Redesigning a minibinder for a putative restriction endonuclease domain

The starting design is a 92-residue minibinder that lays a helix and a strand against a putative restriction endonuclease domain-containing protein from Pirellulales.

Target sequence: MSIVSQTVATPPVALVLPALELPPVRNEEPTRKRWTRAEYYRLAEQGWFLNQRVELIDGEIVQLSPPSPPHSFSSDEIRDIFQSLFGDEYWVRMQLPLSHGEYSQPEPDVSVVRGSRKDFQKAHPKSAVLVVEVSRTSLDYDTQTKPQLYAAMGVPEYWVLDLVHRQLIVHRQPLRDESNFGAGYGSVIVLNEEDSVAPLEKPTASITVGAVLPSQE

Starting binder: MPDDRRDWLLKLFKRQVRRFANRFKNKKGKIAEEDLEEMEKKLEKVIENLSKDGGKAAYELQFERSPGKDGEFIVRIRNGNQEKTLVFRLAR

In silico complex, binder last:
Amino acid sequence: MSIVSQTVATPPVALVLPALELPPVRNEEPTRKRWTRAEYYRLAEQGWFLNQRVELIDGEIVQLSPPSPPHSFSSDEIRDIFQSLFGDEYWVRMQLPLSHGEYSQPEPDVSVVRGSRKDFQKAHPKSAVLVVEVSRTSLDYDTQTKPQLYAAMGVPEYWVLDLVHRQLIVHRQPLRDESNFGAGYGSVIVLNEEDSVAPLEKPTASITVGAVLPSQE
Amino acid sequence: MPDDRRDWLLKLFKRQVRRFANRFKNKKGKIAEEDLEEMEKKLEKVIENLSKDGGKAAYELQFERSPGKDGEFIVRIRNGNQEKTLVFRLAR
Repeated sequence: MSIVSQTVATPPVALVLPALELPPVRNEEPTRKRWTRAEYYRLAEQGWFLNQRVELIDGEIVQLSPPSPPHSFSSDEIRDIFQSLFGDEYWVRMQLPLSHGEYSQPEPDVSVVRGSRKDFQKAHPKSAVLVVEVSRTSLDYDTQTKPQLYAAMGVPEYWVLDLVHRQLIVHRQPLRDESNFGAGYGSVIVLNEEDSVAPLEKPTASITVGAVLPSQE
Repeated sequence: MPDDRRDWLLKLFKRQVRRFANRFKNKKGKIAEEDLEEMEKKLEKVIENLSKDGGKAAYELQFERSPGKDGEFIVRIRNGNQEKTLVFRLAR
């Protein structure tokens, strides 16, 4: 036991302070709290997100739906294809975080990062060469908010696999600005399930969109 | 193309055009809502015309700045071998 660990002998500051020169009172509208990544981890360590899937997007803690069987199928098919295609010079990741600045930590369904997992033992990757979101109920979010974030992170290529319309939406040519959500992609390609695509990093590949979609029926 | 998928594609492309116009314009000033609505109507007509061949071909949307013309940008829309270019001028 430490007798002198943190004891302060002075009275509480509020009791002895001289009159402060406070700024004039202004009418202020309340703002939403932006959670930092540091605060986000403190909440997680305290169990606030137990049994919940969450991510941090521009200071907002966003709850994710549990993956459905079609979502899991497509994510795994994409992971398997990417594992073979990208090889040992890349780390193909499922539902693992990327970090961006002080206020964002997305957890994309699939991300491809140059290097090995040994390179990231002390910090999450800050970008990826390719990010994929498999989308059913969050399509507007995945095609509006997420492209802005991934473009601001400098991700050169972002895919949304749209399970509802059975299509692949490919974003390329990130356009960055001073804000995380003022960015976007200068190229958007919408592919049918009969079309094929190649990642920019692997231009000789041919991935048929239908091959990563679940069966109809 | 089914009507619901075409409607969704149009919604996506309208949002992308509006985002690009607003991003470009925020460096030069704001675009009037009437101009944005006119851009969206032109885009709608282009998509309608490109879809008449019953095409399941991929759709591409590409943004470019007009060379040498501040306050002007180009939207290229492709469907298979077809391409249409729209030129949009920002308010001065």

The binder's first strand pairs with a target strand, with backbone hydrogen bonds from Y59, L61 and F63 to the target's V190, V188 and G186. On its first helix, W8 rests among the target's L139, H165, Q167 and I169, while K11 and R15 form salt bridges with D140. Throughout, residues numbered above 100 are the target's, and the rest are the binder's.

All structures and rankings here come from computation, not measurement. Each step alters the template, meaning the best design so far, and its substitutions carry forward only if it ranks higher.

1. What does L12A+R23M do? It scores level with the template. A12 gives up the marginal contacts of L12, and M23 leans on L175 as arginine does, suggesting that this contact needs no charge.

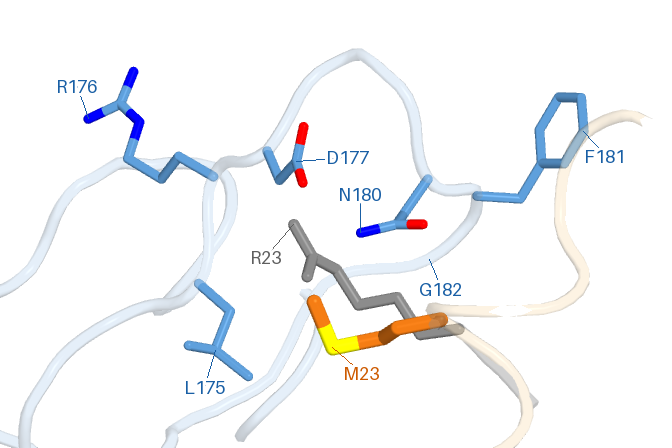
R23M near the target's L175 and D177, with the old side chain gray, the new one orange and target residues blue. Throughout, dashed lines are the polar contacts of just the one model drawn; only those that persist from model to model count as bonds in the text.

2. How does Q16M+Q62E fare? It ranks about the same. M16 still lies against V188, and E62, shaped much like glutamine, keeps the hydrogen bond to Q173.

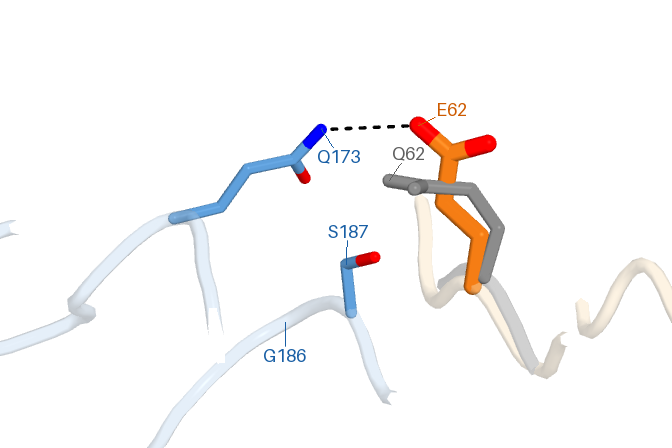
Q62E beside the target's Q173, G186 and S187.

3. What follows from F13S+L61Q+Q62Y? The design scores far below the template. S13 loses phenylalanine's contact with V190, Y62 trades the Q173 hydrogen bond for contact with S187, and the binder shifts. Q61 keeps its backbone bond but sets a polar group against V188. Poorer nonpolar cover for these valines may contribute, though no substitution is tested alone.

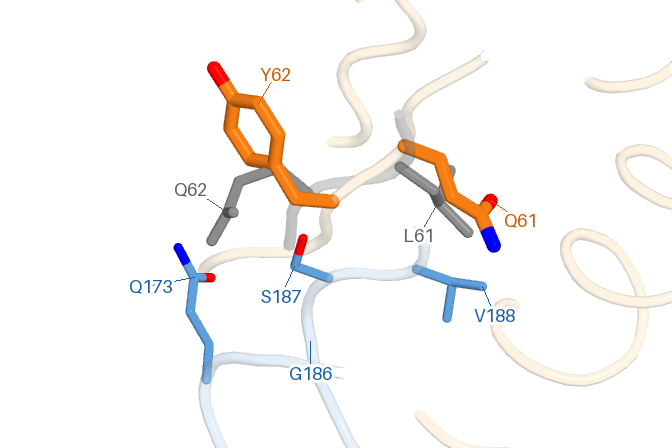
L61Q+Q62Y near the target's Q173, S187 and V188, with the old binder overlaid on the new pose.

4. Where does R5K+F20N land? It ranks higher and becomes the template. K5 exchanges arginine's hydrogen bonds to Q167 and N192 for one to the backbone of H165, while N20 leaves L175 and only grazes Y185 and G186. W8 also gains contact with T143 and a hydrogen bond to D162, so the helix may be better seated.

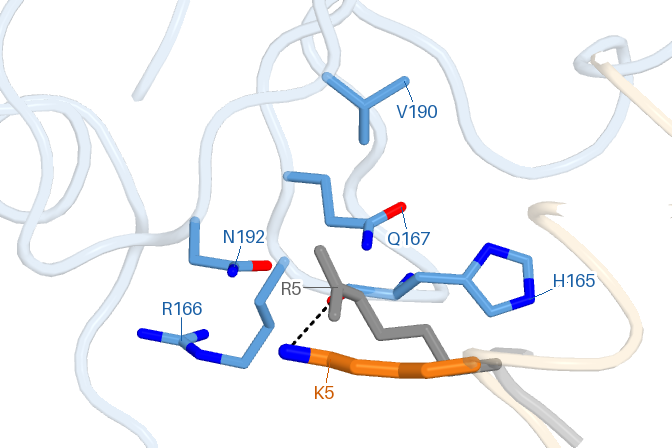
R5K among the target's H165, Q167 and N192.

5. Does L9W+E60N change the ranking? Yes, it comes out far behind in the prediction. W9 keeps the V190 contact and adds a hydrogen bond to Q167, and N60 stays against I189, yet the binder moves. The bulky indole may displace it, or the lost charge at position 60 may matter.

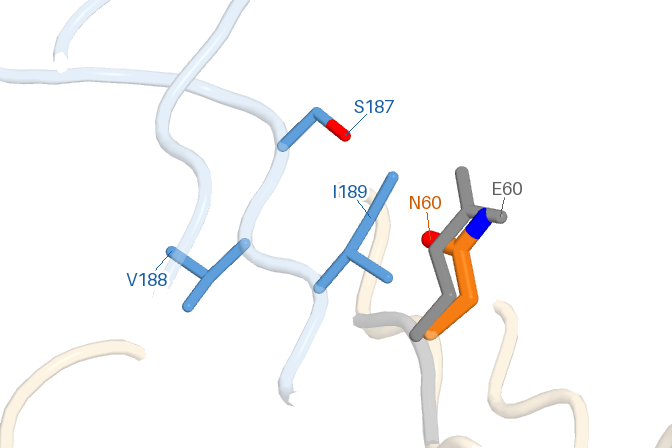
E60N beside the target's S187 and I189, with the old binder overlaid on the new pose.

6. What about L12V+N22H+Y59F? It ranks lower. The shorter V12 reaches I169 but no longer T143, and K5 lets go of H165. H22 settles against F181 and F59 preserves the strand pairing, so the cost may lie in looser helix packing or the missing tyrosine hydroxyl.

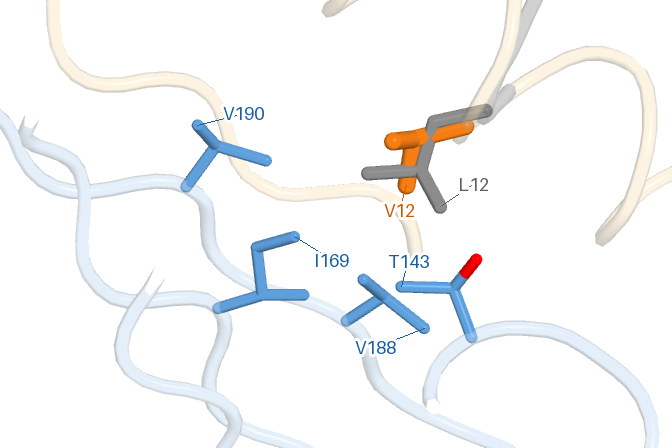
L12V facing the target's T143 and I169.

7. How does D4Q+R19W compare? It roughly ties with the template. Position 4 skims H165 either way. W19 leaves Q148 to lie against A183 and G184, bonding to the A183 backbone in what looks like an even exchange.

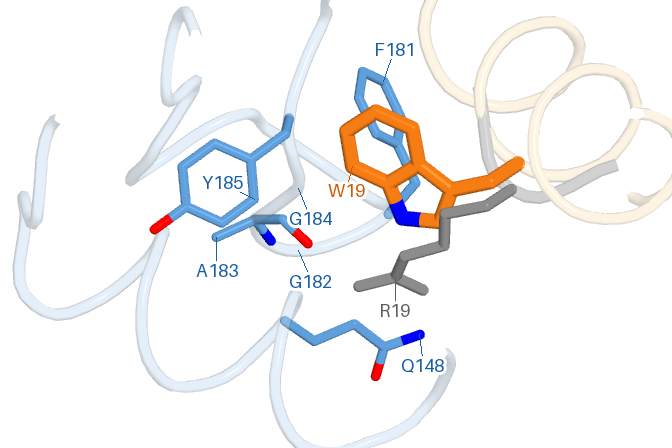
R19W near the target's Q148, A183 and G184.

8. What happens with A58Q+Y59L? It scores far below the template. Q58 still touches L191 and L59 still pairs with V190, while W8 loses its D162 bond and K5 gains one to N192. These contacts do little to explain so large a drop.

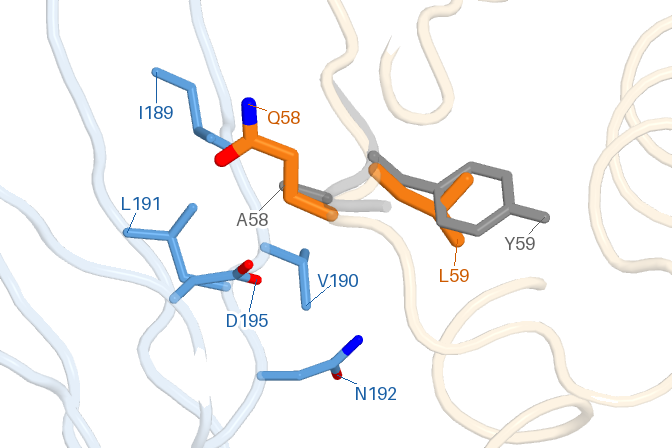
A58Q+Y59L alongside the target's V190 and L191.

9. What is the effect of W8F+N20P? The ranking is essentially unchanged. F8 fills the same site as tryptophan but has no ring NH to bond with D162, and P20 meets F181. Aromatic packing at position 8 seems to matter more than that bond, although new bonds from K5 and R15 may compensate.

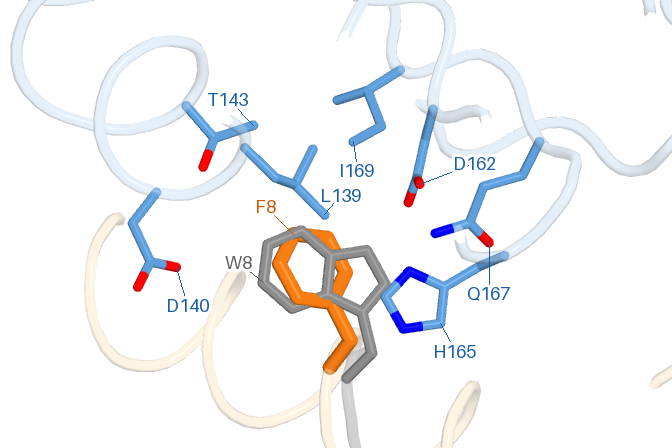
W8F among the target's L139, T143, D162, H165 and I169.

10. How does L61W+F63K turn out? It ranks far lower. Both positions lose their backbone bonds, to V188 and G186, and L12 comes away from T143 and I169. Undoing this much of the strand pairing is a likely cause.

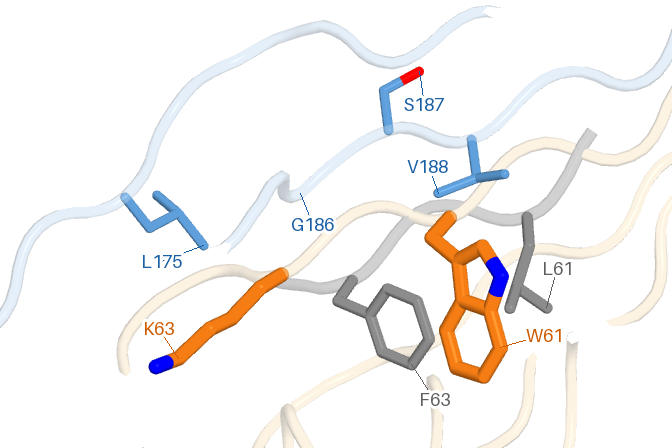
L61W+F63K opposite the target's G186, S187 and V188.

11. And D4S+F63K? It too comes out far behind. S4, like aspartate, only brushes H165. K63 keeps the G186 backbone bond this time but lacks phenylalanine's packing, while K5 loses H165 and W8 its D162 bond. Lysine at 63 is the common suspect, though it is never tested alone.

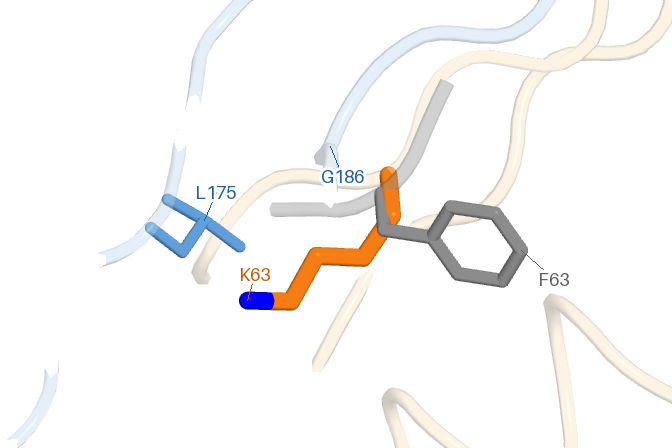
F63K near the target's L175 and G186.

12. Where does N20V+A58V rank? It scores below the template. V20 makes only glancing contact with L175, and V58 reaches D195 as well as L191. Meanwhile W8 loses T143 and D162, and L12 loses I169, hinting that the helix sits less snugly.

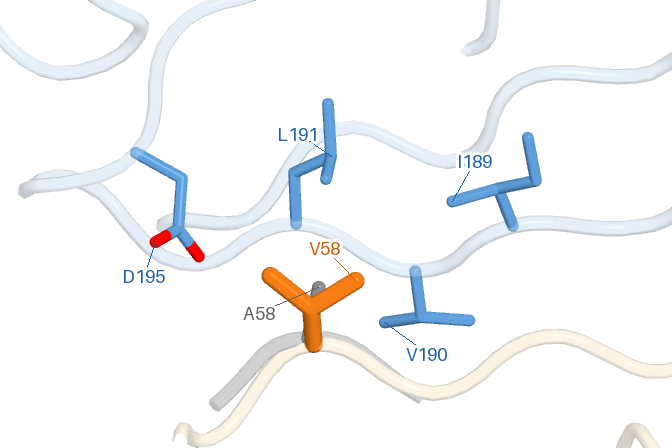
A58V beside the target's L191 and D195.

13. What comes of A57G+F63S? It comes out ahead in the prediction and is the new template. G57 stays at the fringe near N192, and S63 keeps the G186 backbone bond without the ring's packing. New hydrogen bonds join Q16 to the Y185 backbone and E60 to S187. Smaller residues may let the strand settle, and the earlier trouble with K63 probably reflects lysine's length or charge more than the missing ring.

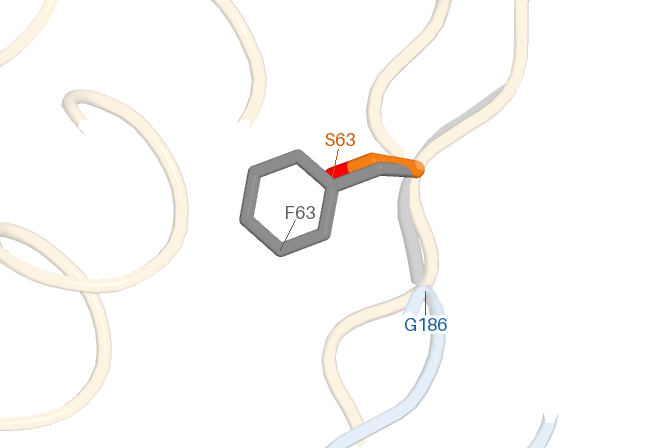
F63S next to the target's G186.

14. How does R15Y+N20S do? It scores on a par with the template. Y15 keeps the Q144 contact but forfeits the D140 salt bridge, and S20 drops contacts that are already faint. The bridge appears dispensable here, perhaps offset by a new bond from R19 to the A183 backbone.

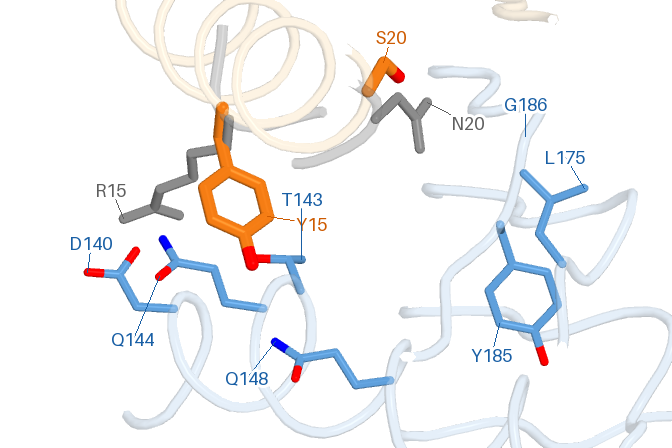
R15Y+N20S with the target's D140, Q144, L175 and Y185.

15. What does Q16M+A58Y bring? It ranks lower. Both new side chains touch more of the target, M16 adding G186 and S187, and Y58 adding I189 and D195. However, methionine cannot keep glutamine's bond to Y185, the binder shifts, and the bonds from E60 to S187 and W8 to D162 disappear. Since Q16M is tolerated in step 2, either bulk at 58 or the loss of the more recently formed Y185 bond may be responsible.

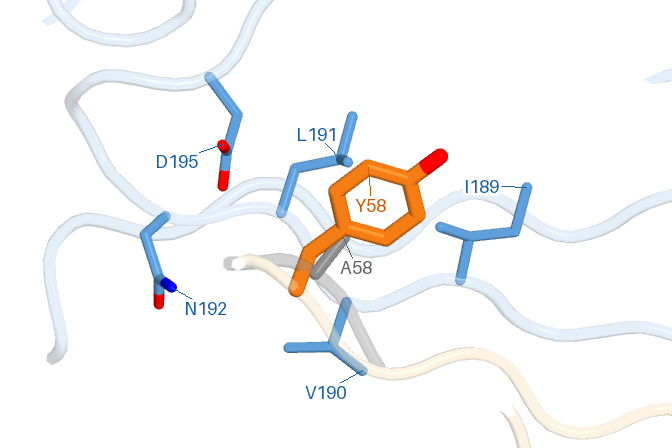
A58Y near the target's I189, L191 and D195, with the old binder overlaid on the new pose.

16. Does R15K+E60N make a difference? Yes, it scores below the template. K15 loses the D140 salt bridge and N60 the S187 hydrogen bond, though they still touch Q144 and I189 respectively. Step 14 sheds that bridge without a net cost, so suspicion leans toward E60N, which also appears in step 5.

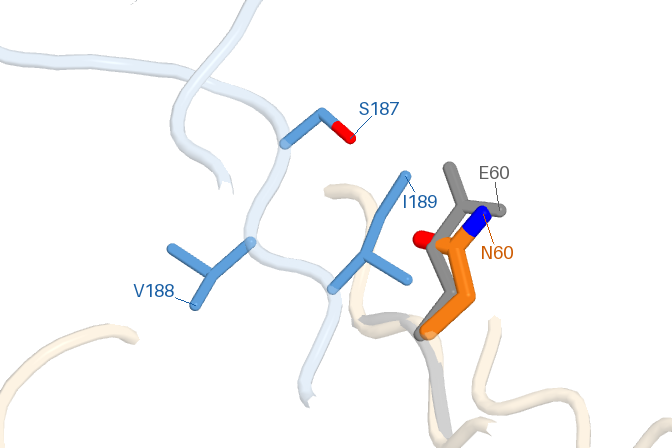
E60N alongside the target's S187, V188 and I189.

17. How does R23I+G29Q+E33K fare? It ranks higher and becomes the template. I23 gives up arginine's bonds to the G182 and A183 backbones and nestles against L175, D177, A183 and G184. R19 and N20 gain bonds to the backbones of T143 and Y185. A compact nonpolar side chain plausibly suits this patch, though Q29 and K33, which have no lasting target contact, could help indirectly.

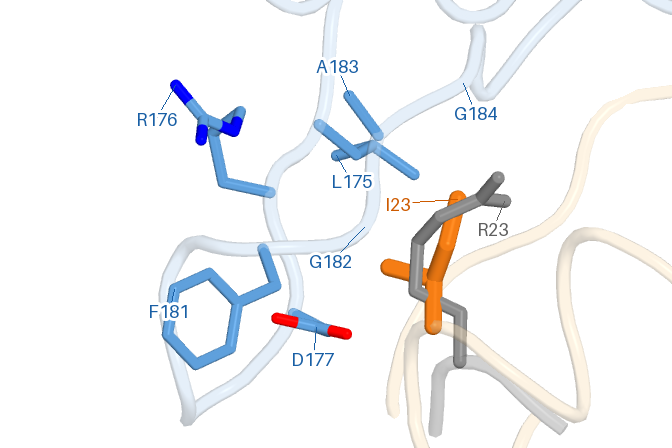
R23I among the target's L175, D177, A183 and G184.

The best design overall carries R5K+F20N+R23I+G29Q+E33K+A57G+F63S. It ranks far higher than the start, and its interface is predicted with confidence.

Final binder: MPDDKRDWLLKLFKRQVRRNANIFKNKKQKIAKEDLEEMEKKLEKVIENLSKDGGKGAYELQSERSPGKDGEFIVRIRNGNQEKTLVFRLAR

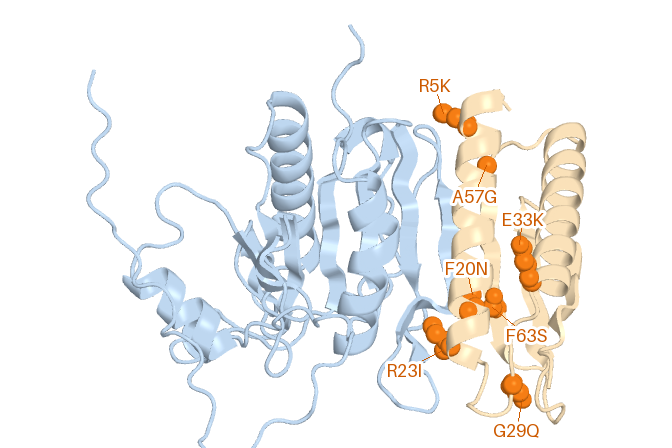
The final complex, with the target pale blue, the binder pale orange and side chains that differ from the start as orange spheres.

What does this target want from a binder? The predictions favor a strand paired through positions 59, 61 and 63 with the target's V190, V188 and G186. The preferred version has tyrosine at 59, leucine at 61 and small residues at 57, 58 and 63, with E60 bonding to S187 and glutamine or glutamate at 62 reaching Q173.

On the helix, they favor an aromatic residue at 8 and nonpolar L9, L12 and F13 over the target's I169, V188 and V190. The best design adds lysine at 5, amides at 16 and 20 that bond to the Y185 backbone, and isoleucine at 23 against L175. Positions 15, 19 and 20 tolerate some variety.

Designs rank lower when they enlarge position 9 or 58, replace F13, Y59, E60 or L61, or put lysine at 63. Because substitutions always come in groups, each of these preferences is an inference, but preserving the strand pairing and the seating of the helix appears to count for more than simply adding contacts.